Interviewer: The target is an M67 family peptidase from Candidatus Marinimicrobia: MLTLNNDTSKSMQEHALATFPEECCGFLFGSFEDDKVSVEDVNIVENNHPDQKARRFLISPEDYMKAEKYADENGLTLVGVYHSHPNHPAMPSETDRLAAMPGFTYIIHSIMDGEPADVTAWELEEDRSKFRAVEIVNNEE

The starting minibinder is: DERARERRALFLEMIRRFFEAEPPNGERIGERLLEFDEFLRELGPELRRELESAFRGLLRRFRRLVRRNPEVRRFARRNKRFR

Co-folded model of the target and the binder:
């Protein structure tokens, strides 16, 4: 189970809309409690890496280190990554699976024709064979 | 100074490989974390402090995996660093 609040949900949606029709990505911060993940904050990651064209939202080592420092400074844990699927369903691709890390939770924001669509959450199976769907609970508010 | 730049570059490459690698199981993830730990222990205190937060994040995620994976749990039992 993954919990979100309105501020983080809105931040991710605005980011995905602003970058449409390109993929966006960012980091999820919060806490782990047993099998629950709580998302309390998000940070944008700029998609301007030179090695792979805009379709790679992969975490650079520098971005990862900055995110871990941010988490430490704010008493949070880096719990995952979000990214958008412009004009595609909120379902993880094979590329997503190959880039994914065990222990992270992944949020996918689908944007269809410039409009917000589905939002889903996923965790990679421990053998990395496929993603397991994670229920999103919106803690408002 | 020049040595610090070289060490930092090596650490960044280790992180890059960690994210781009396709580790098949938890034992392999644990082995990578031991490589990070050994690397960090050889650094001076300032550079270690700079790089250490990334390692702590990897450990937190690894401990979550220990609870769910027998292979990872066996690896962790053999290596007290991960308990």
């Amino acid at each position: 189970m993954l919990t979100l609040n309105n501020d983080t949900s809105k931040s991710m949606q605005e980011h995905a809309l602003a970058t449409f029709p390109e993929e966006c990505c960012g980091f999820l911060f919060g806490s782990f409690e047993d099998d629950k993940v709580s998302v309390e904050d998000v940070n944008i990651v700029e998609n301007n890496h030179p090695d792979q064209k805009a379709r790679r939202f992969l975490i650079s080592p520098e971005d990862y280190m900055k995110a871990e420092k941010y988490a430490d400074e704010n008493g949070l844990t880096l719990v995952g990554v979000y990214h958008s699927h412009p004009n595609h369903p909120a379902m993880p691709s094979e590329t997503d699976r190959l880039a994914a890390m065990p222990g992270f939770t992944y949020i996918i924001h689908s944007i269809m024709d410039g409009e917000p669509a589905d939002v889903t959450a996923w965790e990679l199976e421990e053998d990395r064979s496929k993603f397991r769907a994670v229920e999103i609970v919106n803690n408002e508010e | 100074d020049e040595r610090a730049r070289e060490r930092r570059a090596l650490f960044l490459e280790m992180i890059r490989r960690f994210f781009e690698a396709e580790p098949p199981n938890g034992e392999r993830i644990g082995e990578r974390l031991l490589e990070f730990d050994e690397f960090l222990r050889e650094l001076g205190p300032e550079l270690r402090r700079e790089l250490e937060s990334a390692f702590r994040g990897l450990l937190r995620r690894f401990r979550r995996l220990v609870r769910r994976n027998p292979e990872v749990r066996r690896f962790a039992r053999r290596n007290k660093r991960f308990r």

Designer: All structures and outcomes here are computed rather than measured, with each effect judged from a model of the interface.

Interviewer: What does L51W do in the binder's third helix?

Designer: Predicted affinity is much lower. L51 rests against the target's M65, whereas with tryptophan the binder has no reliable placement. The bulky ring may not fit, but the contacts cannot confirm that.

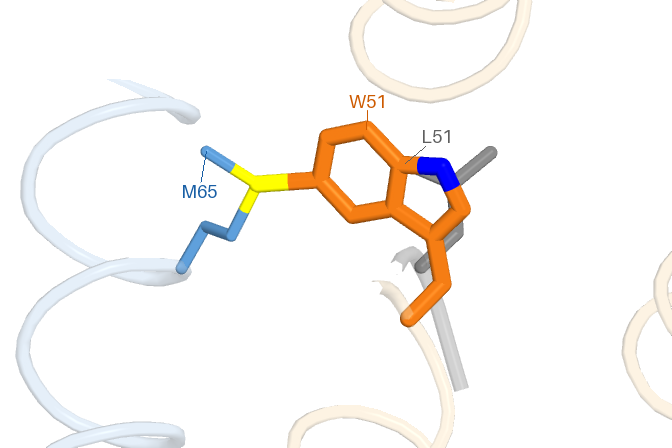
L51W beside target M65, with the old side chain gray, the new one orange and target residues blue. In every panel, a dashed line is a polar contact in that particular model; the text follows the consensus of the predictions, so the two can differ.

Interviewer: And S53P, in the same helix?

Designer: Computed binding goes up sharply. Serine touches the target's E68, and proline reaches D72 as well. Binder R60 also gains contact with target T77, and binder L65 with target G103. Proline restricts the backbone, which may help seat this helix. This variant becomes the incumbent.

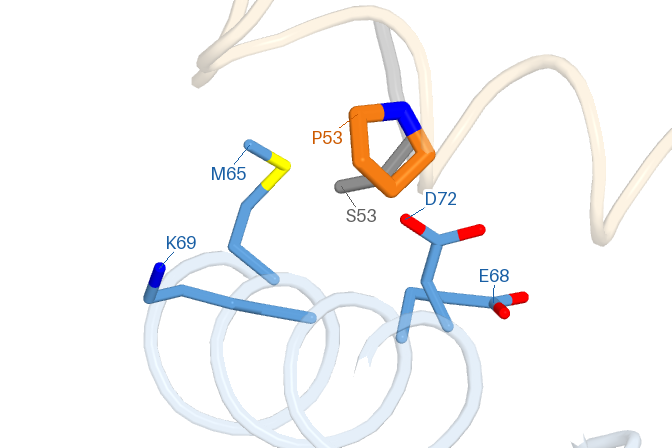
S53P with target M65, E68, K69 and D72.

Interviewer: What about R60K, further along that helix?

Designer: It is predicted to impair binding. Lysine keeps the positive charge and the contact with target T77, but the backbone hydrogen bond from binder A54 to target Y64 disappears. Charge alone seems insufficient, so arginine's reach or flat tip may matter.

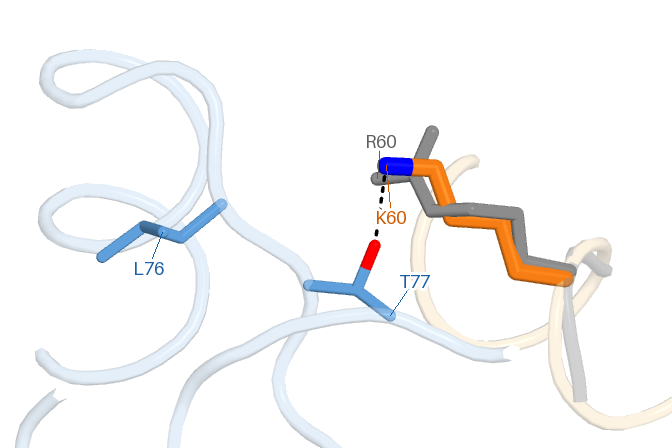
R60K with target L76 and T77.

Interviewer: How does E50L fare, also in the third helix?

Designer: Predicted affinity is far lower. Glutamate only grazes target M65, while leucine settles against it. However, binder I15 and A54 lose their contacts with target Y64, and binder F18 leaves target M101. The new hydrophobic contact apparently comes at the expense of others.

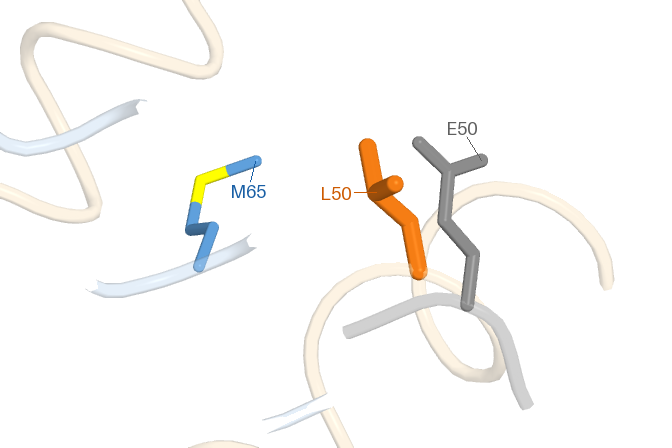
E50L beside target M65.

Interviewer: What happens with F11H in the first helix?

Designer: The replacement is predicted to be very damaging. Phenylalanine lies against target M65, but the smaller, more polar histidine makes no lasting target contact. Binder P53 picks up target K69, while binder A54 loses its hydrogen bond to target Y64. Methionine's nonpolar side chain probably favors the phenyl ring.

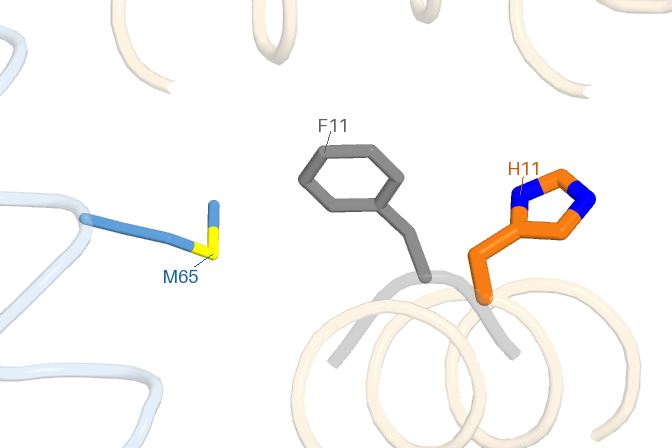
F11H beside target M65.

Interviewer: And L12F, next door?

Designer: It is predicted to improve binding. In the incumbent, leucine touches only target P61, whereas phenylalanine covers E62 and M65 too, suggesting that a broad ring suits this patch. Further away, binder N25 meets target D127 and R128, and binder G26 forms a backbone hydrogen bond with target E126. The new incumbent carries S53P and L12F.

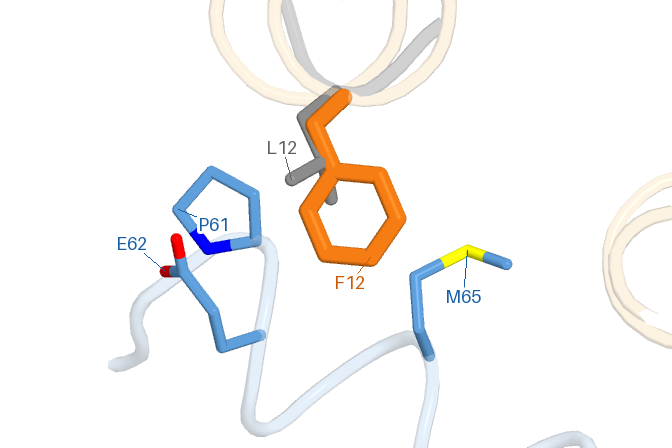
L12F with target P61, E62 and M65.

Interviewer: What does R64H do in the third helix?

Designer: Computed binding goes down. Arginine lies against target F32, hydrogen-bonds to the backbone of D35 and forms a salt bridge with E123. Histidine touches F32 and D35 but loses both polar links, plausibly because it is shorter and mostly uncharged. The binder shifts, and its F11 leaves target M65.

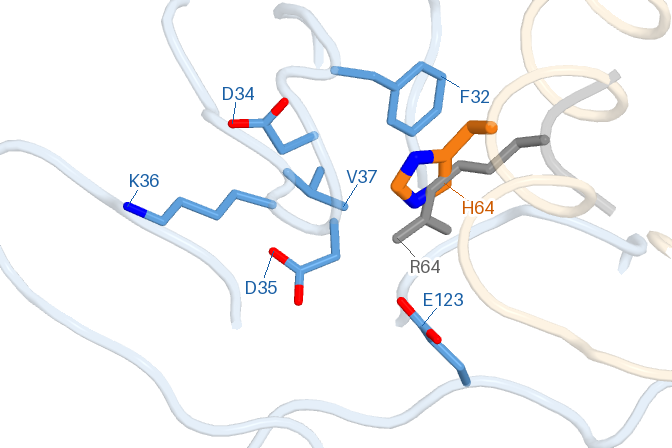
R64H with target F32, D35, E123 and nearby residues.

Interviewer: How about A21P, late in the first helix?

Designer: Predicted affinity is lower. Alanine has no stable target contact, and proline merely brushes target L98 and R128. Binder R60 gains a hydrogen bond to target T77, but binder F19 loses target F104 and binder N25 loses target D127. Proline may distort the helix end that positions them.

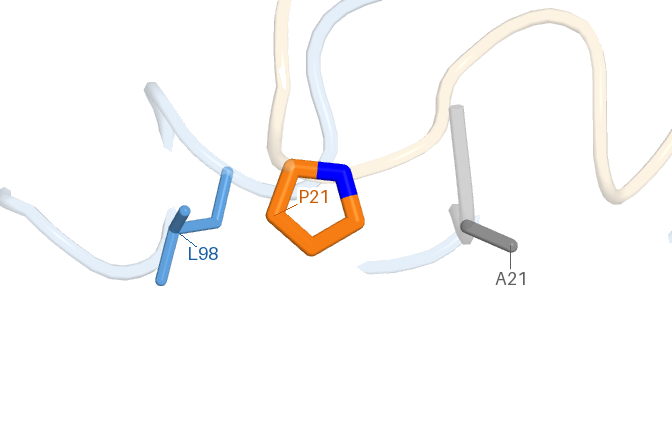
A21P near target L98, with the old binder overlaid on the new pose.

Interviewer: What comes of L58I in the third helix?

Designer: It is predicted to impair binding severely. Both side chains touch target Y64, yet binder N25 and G26 lose their hold on the target's E126–R128 loop. Isoleucine branches nearer the backbone and might disturb the binder's fold, though the local contact offers no explanation.

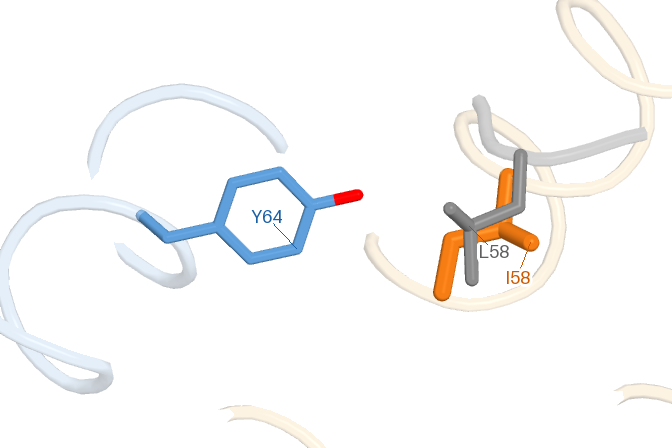
L58I beside target Y64.

Interviewer: And A54S, a turn earlier?

Designer: Computed binding drops steeply. Alanine sits against target M65, while serine contacts E68 instead. Binder F19 also loses target F104, and binder N25 leaves target D127 and R128. A hydroxyl seems poorly suited to this small nonpolar spot.

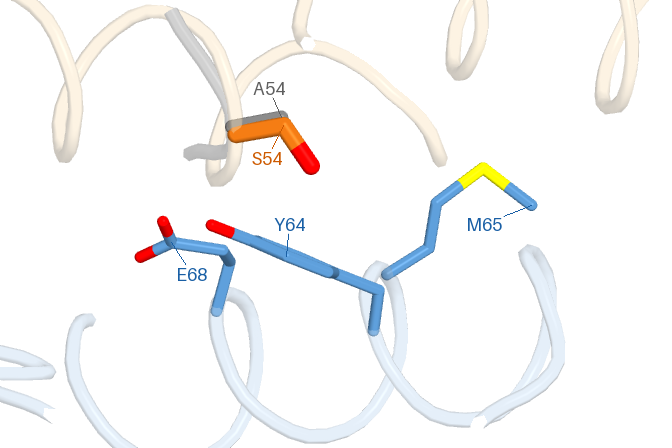
A54S with target Y64, M65 and E68.

Interviewer: Back at binder position 64, what does R64E do?

Designer: It is predicted to be damaging. Glutamate keeps the contact with target F32, but gives up arginine's polar links to D35 and E123 and puts a negative charge near D35. The binder shifts. As with histidine, the likely problem is the loss of a long, positive side chain among acidic residues.

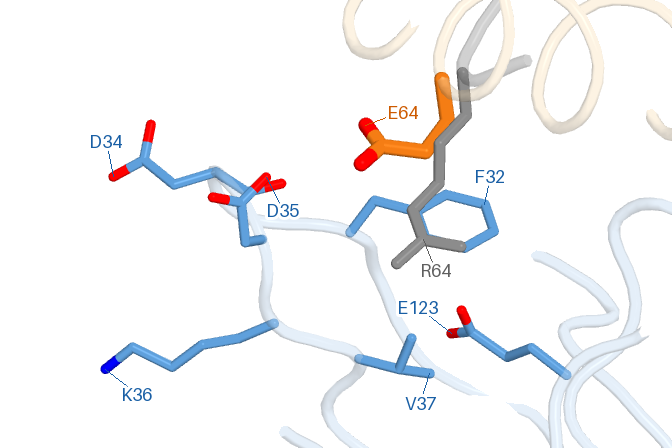
R64E with target F32, D35, E123 and nearby residues.

Interviewer: What about I29R in the second helix?

Designer: Predicted affinity is much lower. Isoleucine nestles against target M101 and P102, whereas arginine only skims E126. The binder moves, its F18 losing target M101 and its F19 losing target F104. This nonpolar loop probably suits a hydrophobic partner better than a charged one.

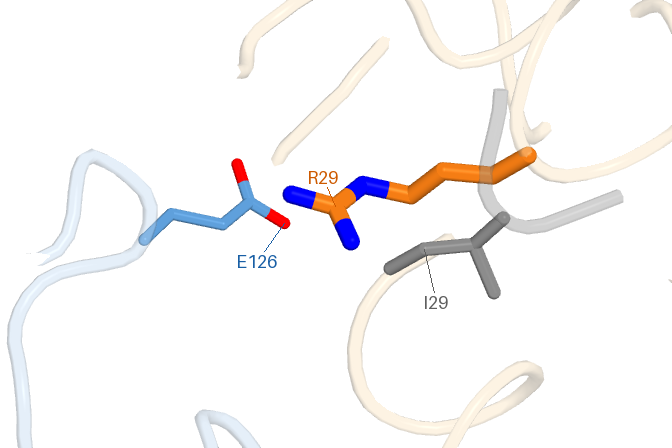
I29R near target E126, with the old binder overlaid on the new pose.

Interviewer: How does R60K fare with F12 now in the binder?

Designer: Computed binding goes down here too. Lysine again keeps target T77, but the binder shifts, pulling its I15 and R16 off target P61. The preference for arginine holds in both backgrounds, although the T77 contact doesn't reveal why.

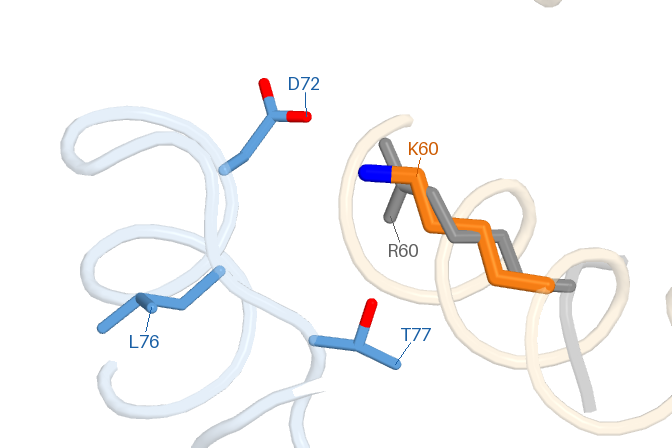
R60K with target D72, L76 and T77.

Interviewer: And R67L, near the end of the third helix?

Designer: The replacement is predicted to impair binding. Arginine makes glancing contact with target D34, and leucine has no consistent partner. As the binder shifts, its F12 gains target I59, Y64 and M101, but its I15 and R16 leave target P61. Even a peripheral positive charge may help orient the binder against this acidic loop.

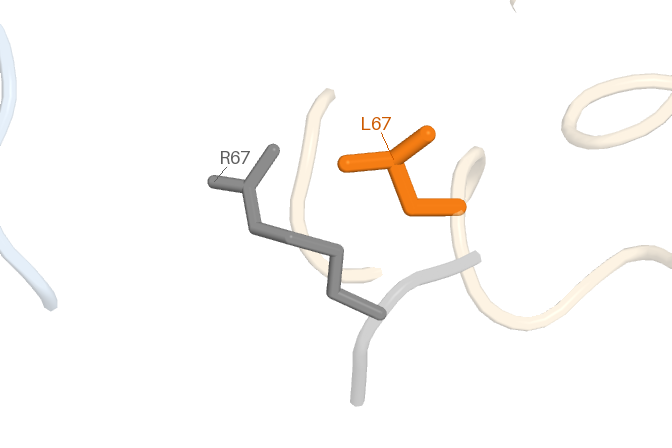
R67L, with the old binder overlaid on the new pose and no target residue close enough to draw.

Interviewer: What does R16K do in the first helix?

Designer: Predicted affinity is far lower. Arginine lies against target P61, while lysine just brushes M101 in a shifted pose. Binder I15 loses target P61 too, although binder R56's neighbor on the helix, R60, gains a salt bridge to target D72. Since the charge is unchanged, arginine's shape probably matters.

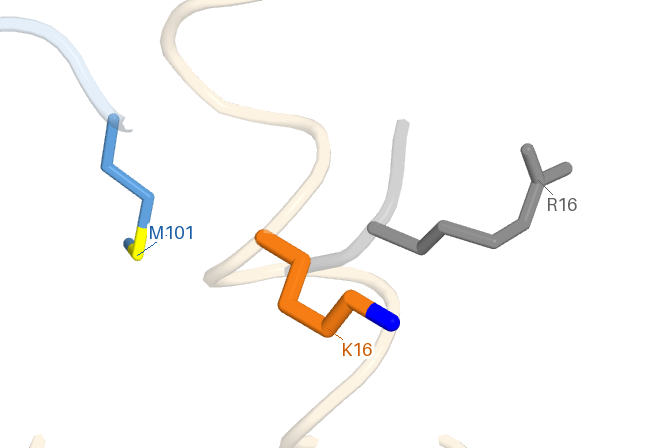
R16K near target M101, with the old binder overlaid on the new pose.

Interviewer: How about R61H in the third helix?

Designer: It is predicted to be highly damaging. Arginine touches target F32, G103 and F104, hydrogen-bonds to Y64 and the backbone of L78, and forms a salt bridge with E68. Histidine contacts only M101 and F104, and binder N25 and G26 also disengage. The short ring presumably cannot span that polar network.

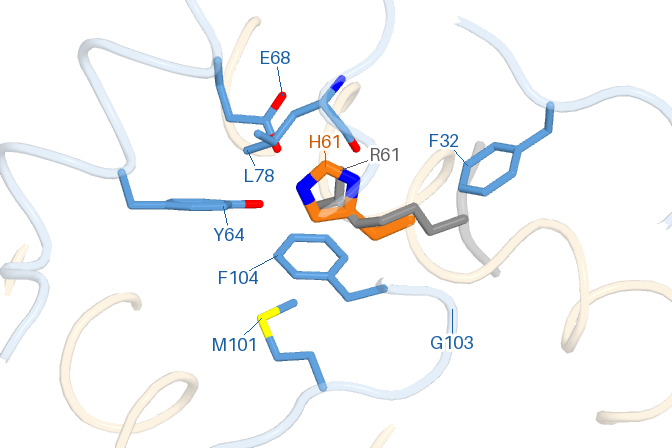
R61H with target F32, Y64, E68, L78, M101, G103 and F104.

Interviewer: And R60F beside it?

Designer: Computed binding falls sharply. Phenylalanine keeps arginine's contact with target T77 and adds F32, but binder F19 loses target F104 and binder N25 leaves target D127 and R128. Taken with lysine, this suggests that neither charge nor bulk alone can stand in for arginine.

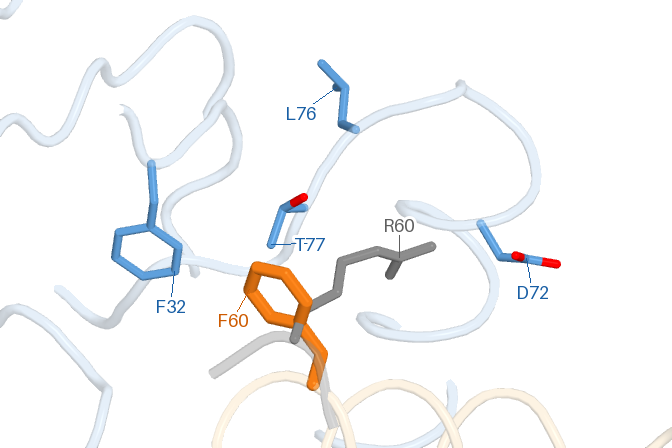
R60F with target F32, D72, L76 and T77.

Interviewer: What happens with F11L in the first helix?

Designer: Predicted affinity is much lower. Leucine loses phenylalanine's contact with target M65 and finds no regular substitute, and binder F19 and N25 lose contacts too. Histidine also lets go of M65, so the position seems to need a ring that is both large and nonpolar.

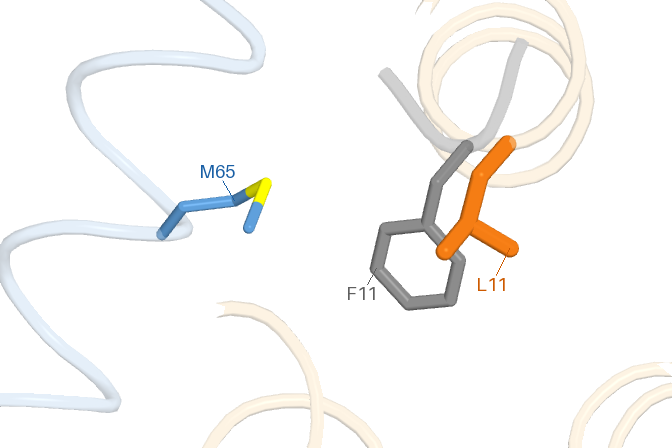
F11L beside target M65.

Interviewer: Which design comes out best overall?

Designer: The incumbent with S53P and L12F, which has a confidently modelled interface and much higher predicted affinity than the start: DERARERRALFFEMIRRFFEAEPPNGERIGERLLEFDEFLRELGPELRRELEPAFRGLLRRFRRLVRRNPEVRRFARRNKRFR

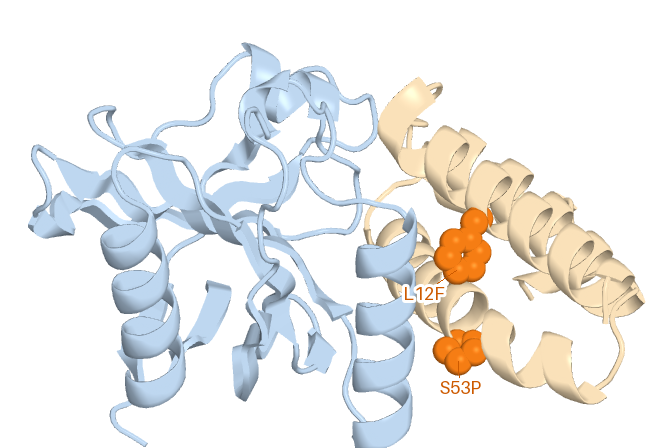
The final complex, with the target pale blue, the binder pale orange and the side chains changed from the start as orange spheres.

Interviewer: What does this target want from a binder?

Designer: The predictions favor nonpolar cover for the target helix bearing P61, Y64 and M65. On the binder, that means phenylalanine at 11 and 12, leucine at 51 and 58, a small alanine at 54 and proline at 53, near target E68 and D72. Binder F18, F19 and I29 cover the target's M101–F104 loop, while binder N25 and G26 hold its E126–R128 loop.

They also favor arginine at binder position 61, linking target Y64, E68 and L78, and at 64, reaching target D35 and E123. The arginines at 16, 60 and 67 are worth keeping despite their modest contacts.

The changes to avoid are polar side chains at the nonpolar sites, tryptophan at 51, leucine at 11 or 50, proline at 21 and negative charge near target D35. Even conservative swaps, such as lysine for arginine or isoleucine for leucine, can lower predicted affinity while contacts far from the replacement come apart.